Engineer: A methionine lies among the charged and polar side chains of a helical site on our target, a DUF305 domain-containing protein from Phytohabitans. The binder is a nanobody, and numbering runs sequentially along each chain, with no antibody scheme.

Target: MSRWLLLSLLLLVGCSAAPAARPSTSDPPAAATDVMFLQMLLPHHRQGVELAGLGRTRGTRTDLTLLAAAIESTQRDEVETMSGWLREAGAPETAPPATDGADPHAAHGGLPGTSAVEIAALHASTGTEFERRFLTTMMSHQGDAIRLAKMELASGKDPRIRAFATRIELSRVAQLEQMQHLLDTAT

Starting nanobody: QVQLQESGGGLVQAGGSLRLSCTTSGFSGIIDTDSWFRQAPGEEREFVGAINEILDLTDYADSVKGRFTISRDNAKNTFYLQMNSLKTEDTAVYYCAKHRRLLKGLKREDPDYWGQGTQVTVSS

Co-folded model of the target and the binder:
């Protein structure tokens, strides 16, 4: 008899019990980490789409506008993917506030994002100052995505979501290198 | 403008431990390389260690490897130098520093920003 060692033996004994068992409250379950990652990254990604759109429309250097357009398009697709997984999980797109009013993300370094002050400074800038601010703002934004991906890879369990987090980490490191080059060659 | 402020220096006996903190203000950057340097009286400033969490890179001077550890708390915009098994030759002014450039390897290049320094004195 094949087991799980062979999954089939465990299915014979524990099949009906596994989906009925509820995780204890001592540690977040694996599903909770996956959901929290998506809930933190999704609104961050929507902000990233908006920031990338500014670079696409307001940049003057062709290599900068092409990179911004690629980021915008890719992250829009990633938003759809994450939204779909949250829908499958029956989870909202953002975590509800804790009952004591505490930030539910404080244990993970807080909710990432570009501040309203940084966004206002970007909108107020022009020309080469805009492009330098855009690059530094977008690099910091994408670094936050890498940090979130590392959190999922450390504790997440869903193989689809882990594979997605790996792609985020690798692609965003490549984007940081491209943006650093653009920043180094800014006039 | 980025500003760096060290704290946690003081007098400690050889074999003891001390943790230095560097709180940053101005711009929040997570692509920065965070580093520590030290300067003993009459000597040039020397590299102690650096970390870049985004690139999973760490580097330490040979004289402190295994005794010193750099860590970061992004929620507090603070990074740390944990110093264990302190020796009298570790006596120096310690400076925290940041590189704003994404360094592909942790080259011991001059940082872009410096703290004001905190004295560490290790007595025998």

How do they meet?

Analyst: Every structure and change in binding here is computed by a model, with nothing measured at the bench. The binder's Ile31 rests on target Met139 and Leu176, and its Leu102 on Leu176, Glu177 and Gln180. Binder Ile30 and Ile54 sit against target Gly143, while binder Asp56 pairs with target Lys150. Each variant is compared with the parent, the best design up to that point.

Engineer: What does arginine in place of Gly29, in CDR1, do?

Analyst: It is expected to enhance affinity. The glycine has no consistent partner, whereas the arginine lies against target Ser140, so its reach probably extends the interface. This variant becomes the parent.

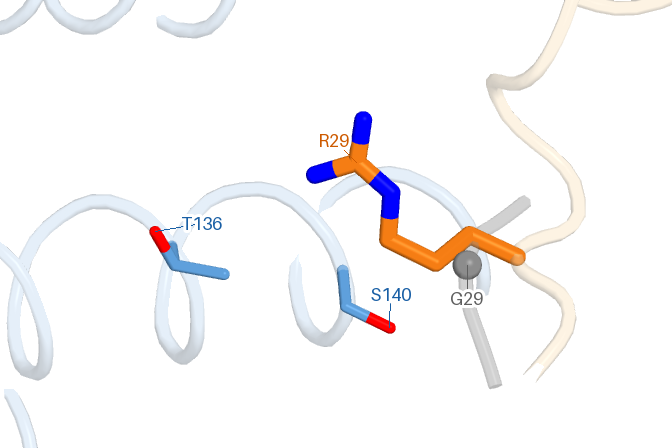
Arginine in place of Gly29 near target Thr136 and Ser140, with the old residue gray, the new one orange and target residues blue. These views use one predicted model apiece and draw its polar contacts as dashes; the text goes by what most predictions agree on, which may be fewer bonds.

Engineer: And tyrosines in place of Ile30 and Ile31 in CDR1 and Ile54 in CDR2, with threonine in place of Leu102 in CDR3?

Analyst: That variant is far less likely to bind, by the model, and is dropped. The original side chains cover much of the site, including target Met139, Gly143, Ile146 and Leu176. The variant cannot be placed reliably, so its contacts are unknown. Bulky rings may crowd the surface, but no single edit can be blamed.

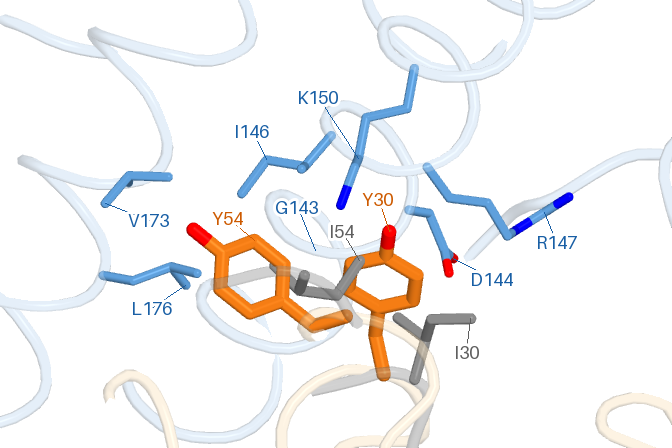
Tyrosines in place of Ile54 and Ile30, with target Gly143, Ile146, Arg147 and Lys150.

Engineer: How about histidine in place of Arg29?

Analyst: It is computed to be unfavorable, so arginine stays. Histidine still rests on target Ser140, and binder Phe27 even gains contact with target Val117. The contacts don't explain the decline.

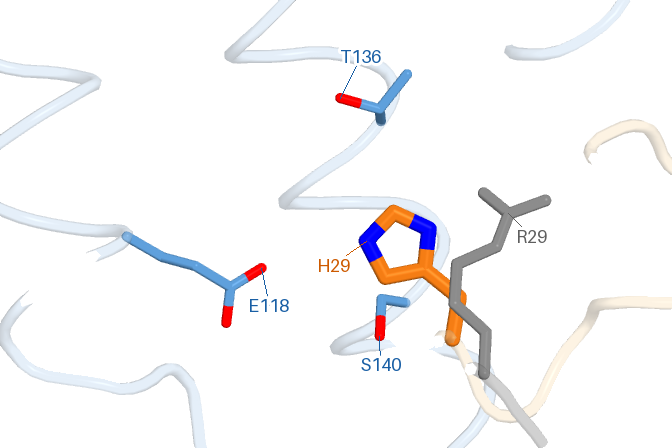
Histidine in place of Arg29, with target Glu118, Thr136 and Ser140.

Engineer: Suppose we put serine in place of Ile30, leucine in place of Ile54, arginine in place of Leu57 and phenylalanine in place of Arg100.

Analyst: Together they are expected to enhance affinity greatly, and all four carry forward. In CDR2, Leu54 keeps the isoleucine's contacts with target Ile146 and Arg147, adds Gly143 and Lys150, and makes a backbone hydrogen bond to that lysine. Position 57, previously unengaged, now forms a salt bridge with target Glu177. Ser30 only grazes the patch Ile30 covered, and position 100 in CDR3 has no lasting contact either way. The CDR2 gains are plausible causes, though no edit is isolated.

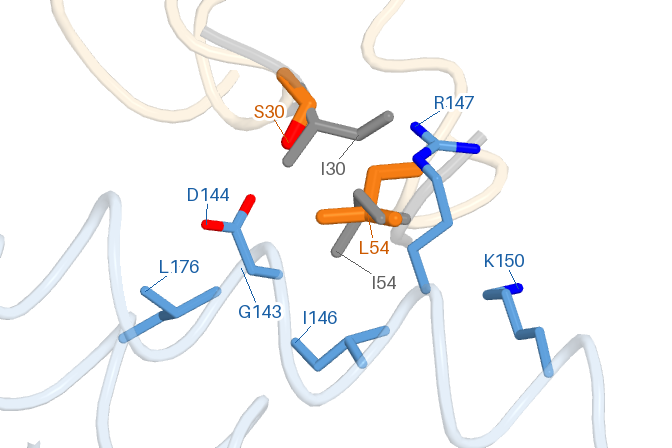
Leucine in place of Ile54 and serine in place of Ile30, with target Gly143, Ile146, Arg147 and Lys150.

Engineer: What about aspartate in place of Glu53, serine in place of Asp56, isoleucine in place of Leu106 and proline in place of Arg108?

Analyst: The set is predicted to be harmful, and the parent stands. CDR2 loses its salt bridges from Glu53 to target Arg147 and from Asp56 to target Lys150. Asp53 may be too short to reach, and serine has no charge. The two CDR3 positions stay off the target, and small packing gains elsewhere apparently don't compensate.

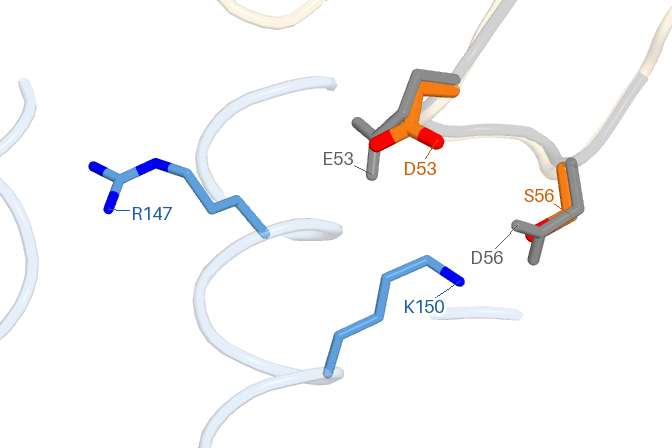
Serine in place of Asp56 and aspartate in place of Glu53, with target Arg147 and Lys150.

Engineer: Take aspartate in place of Arg29, valine in place of Ile31, tyrosine in place of Asp32 and glutamine in place of Asp112.

Analyst: The combination is predicted to be harmless, but with no clear gain it isn't kept. Asp29 trades the arginine's hydrogen bond to the backbone of target Thr136 for one to Ser140. Val31 holds target Met139 but leaves Leu176. Positions 32 in CDR1 and 112 in CDR3 remain unengaged, while binder Phe100 settles onto target Thr136 and Met139.

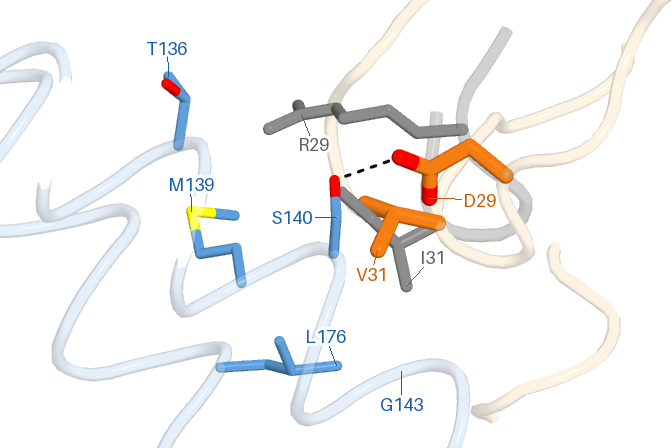
Valine in place of Ile31 and aspartate in place of Arg29, with target Thr136, Met139, Ser140 and Leu176.

Engineer: And valine in place of Ile31 by itself?

Analyst: That is expected to reduce affinity, so isoleucine remains. Valine still touches target Met139 and Leu176, but with one carbon fewer it may fill the space less well. Binder Leu102 also slips off target Met139, and framework Arg72 approaches the like-charged target Arg147.

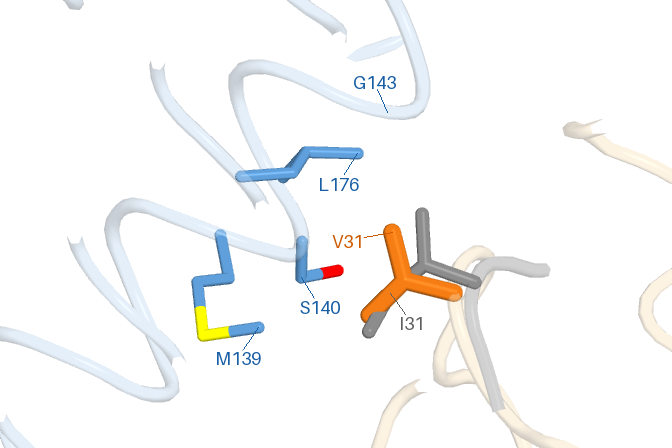
Valine in place of Ile31, with target Met139 and Leu176.

Engineer: What happens with aspartate in place of Leu54?

Analyst: By the model, the variant is much less likely to bind, and we keep leucine. Aspartate gains a salt bridge with target Arg147 and retains the backbone hydrogen bond to Lys150, but gives up the packing across Gly143, Ile146, Arg147 and Lys150. Arginine and lysine have long hydrocarbon stems, and covering this patch seems worth more than pairing with a charge on it.

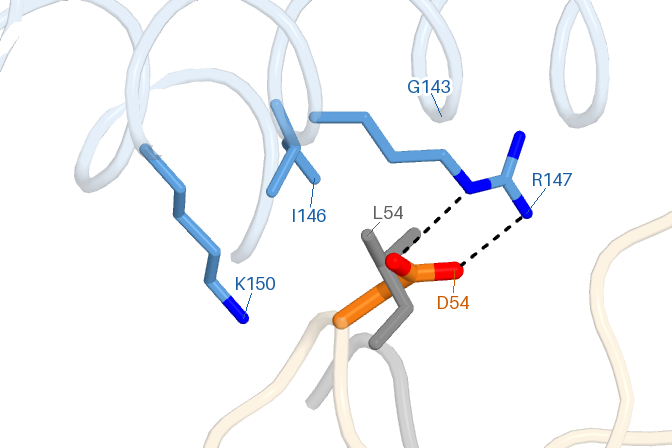
Aspartate in place of Leu54, with target Gly143, Ile146, Arg147 and Lys150.

Engineer: How does aspartate in place of Arg29 fare alone?

Analyst: It is computed to be strongly unfavorable and is set aside. Again the hydrogen bond moves from the backbone of target Thr136 to Ser140. Since the same edit is tolerated in the four-edit combination, its companions there presumably compensate, perhaps through the added packing of binder Phe100.

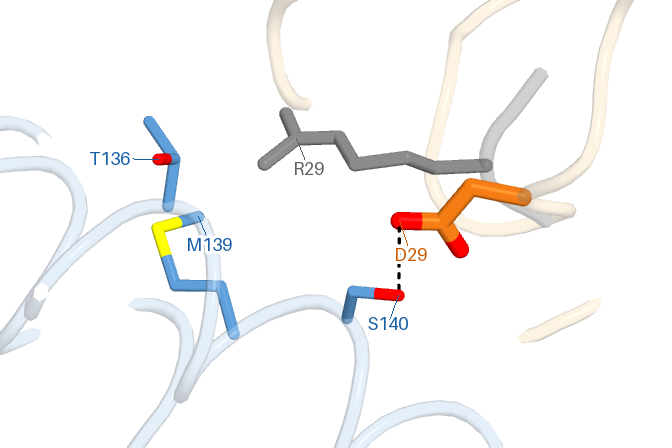
Aspartate in place of Arg29, with target Thr136, Met139 and Ser140.

Engineer: In CDR3, what about serine in place of Arg101?

Analyst: Affinity is expected to fall sharply, so the parent is unchanged. The arginine lies along target Gln180 and forms a salt bridge with Asp184. The model finds no trustworthy arrangement for the variant, but a short, neutral serine is unlikely to fill either role.

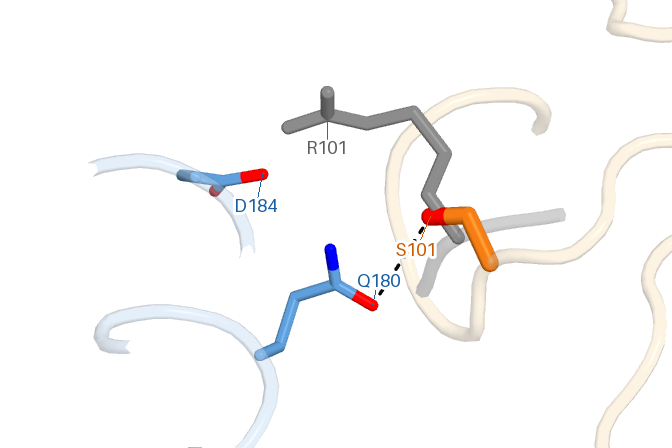
Serine in place of Arg101, with target Gln180 and Asp184.

Engineer: And leucine in place of Ile31?

Analyst: That edit is predicted to be very harmful and isn't adopted. Leucine touches the same target Met139 and Leu176, while binder Leu102 loses Met139. That loss also occurs in the harmless combination, so it hardly explains so large a drop. The two isomers branch at different carbons, which suggests that shape matters here.

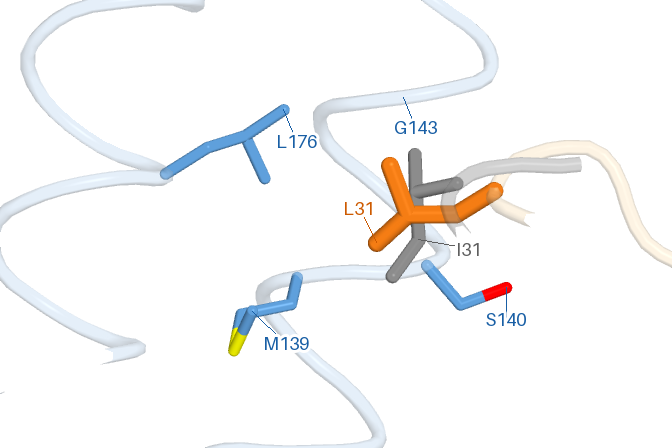
Leucine in place of Ile31, with target Met139 and Leu176.

Engineer: What does leucine in place of Arg29 give?

Analyst: A variant far less likely to bind, by the model, so arginine is retained. Leucine merely brushes target Glu118 and Ser140, and its side chain cannot hydrogen bond to the backbone of Thr136. This polar spot seems to prefer a long hydrogen bond donor.

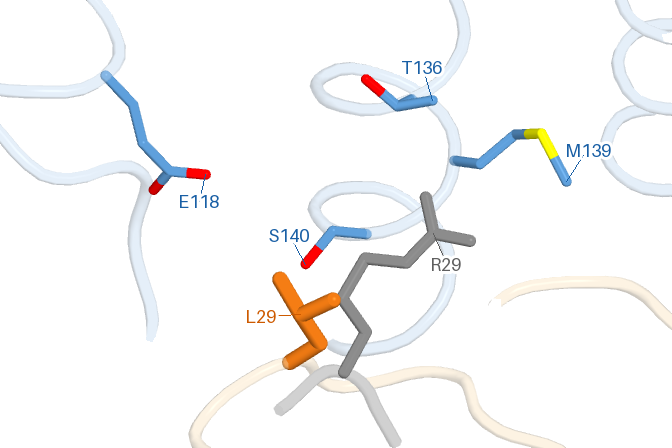
Leucine in place of Arg29, with target Glu118, Thr136 and Ser140.

Engineer: How about alanine in place of Pro111, in CDR3?

Analyst: It is predicted to be helpful, and this becomes the parent. Neither residue makes a stable contact with the target, so contacts offer no explanation. Removing proline's backbone constraint might let the loop settle more comfortably.

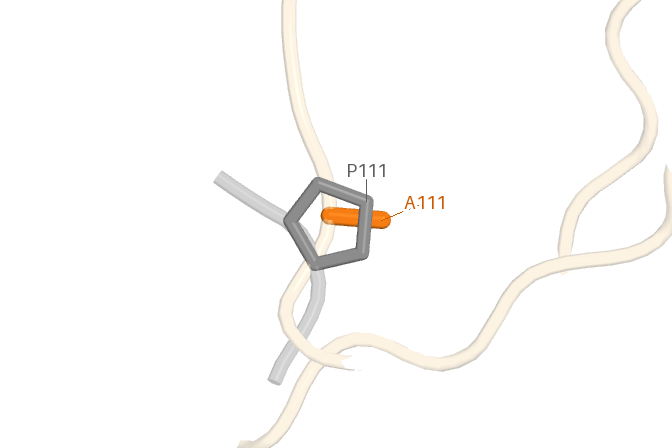
Alanine in place of Pro111, with no target residue close enough to show.

Engineer: And arginine in place of Lys104, in the same loop?

Analyst: The swap is computed to be unfavorable, and lysine stays. Both form a salt bridge with target Glu177, but only lysine also packs against it. Arginine's broad, flat tip may fit less snugly despite carrying the same charge.

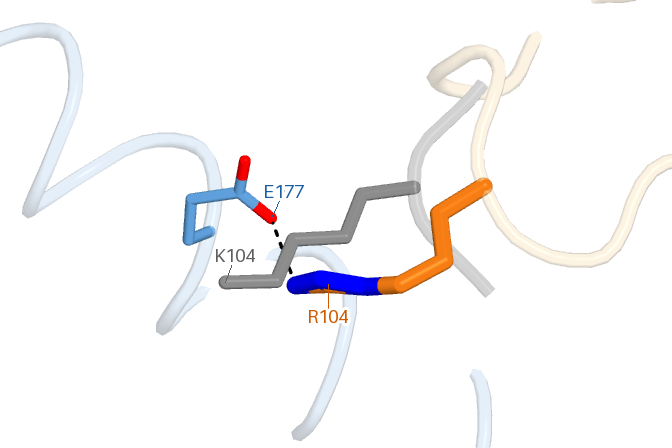
Arginine in place of Lys104, with target Glu177.

Engineer: What about tryptophan in place of Leu102?

Analyst: It is expected to reduce affinity greatly and is discarded. Leucine nestles among target Met139, Leu176, Glu177 and Gln180, with a backbone hydrogen bond to Gln180, whereas tryptophan only skims that glutamine. The salt bridges from binder Glu53 and Lys104 disappear too, suggesting that the large ring shifts the whole interface.

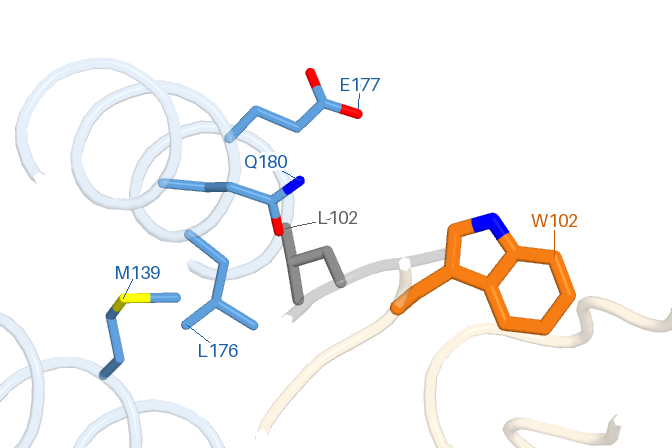
Tryptophan in place of Leu102, with target Met139, Leu176, Glu177 and Gln180.

Engineer: And phenylalanine in place of Asp56?

Analyst: It is predicted to be harmful, so aspartate is kept. The edit removes a negative charge near target Glu169, but replaces the salt bridge to target Lys150 with a glancing contact. The attraction seems to outweigh the repulsion.

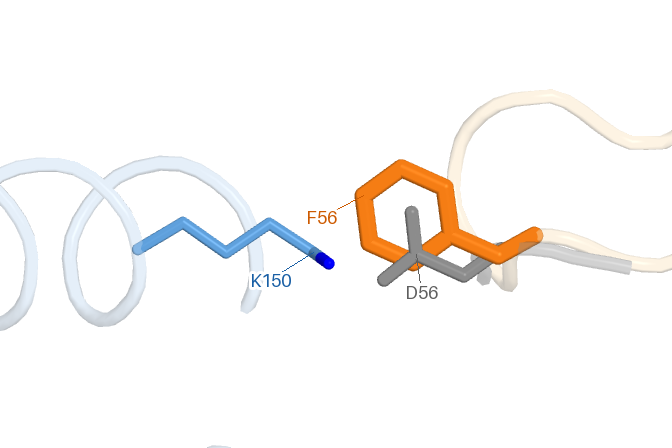
Phenylalanine in place of Asp56, with target Lys150.

Engineer: Which design comes out best overall?

Analyst: The one carrying Arg29, Ser30, Leu54, Arg57, Phe100 and Ala111. By the model, it is far more likely to bind than the starting nanobody, and its interface is predicted with confidence.

Final nanobody: QVQLQESGGGLVQAGGSLRLSCTTSGFSRSIDTDSWFRQAPGEEREFVGAINELLDRTDYADSVKGRFTISRDNAKNTFYLQMNSLKTEDTAVYYCAKHFRLLKGLKREDADYWGQGTQVTVSS

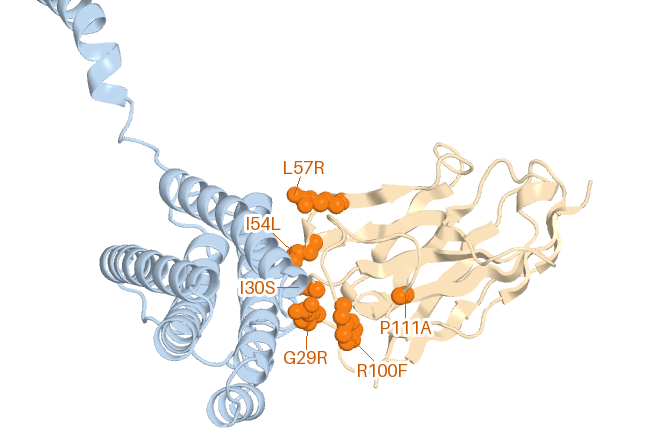
The final complex, with the target pale blue, the binder pale orange and side chains that differ from the start as orange spheres.

Engineer: So what does this target want from a binder?

Analyst: The predictions favor closely fitted aliphatic side chains at the center: binder Ile31 and Leu102 over target Met139 and Leu176, and binder Leu54 across target Gly143, Ile146, Arg147 and Lys150.

Around that center they favor complementary charges. Binder Glu53 and Asp56 meet target Arg147 and Lys150, binder Arg57 and Lys104 meet target Glu177, and binder Arg101 meets target Asp184, although positions 53 and 57 are never varied alone. They also favor arginine at binder position 29, reaching target Thr136 and Ser140, and alanine over proline at binder position 111.

They weigh against a large ring at binder position 102, an acid at 54, and removing the surrounding salt bridges. Even conservative swaps at 31 and 104 are computed to be unfavorable on their own, so matching charge or hydrophobicity appears insufficient unless the shape fits too.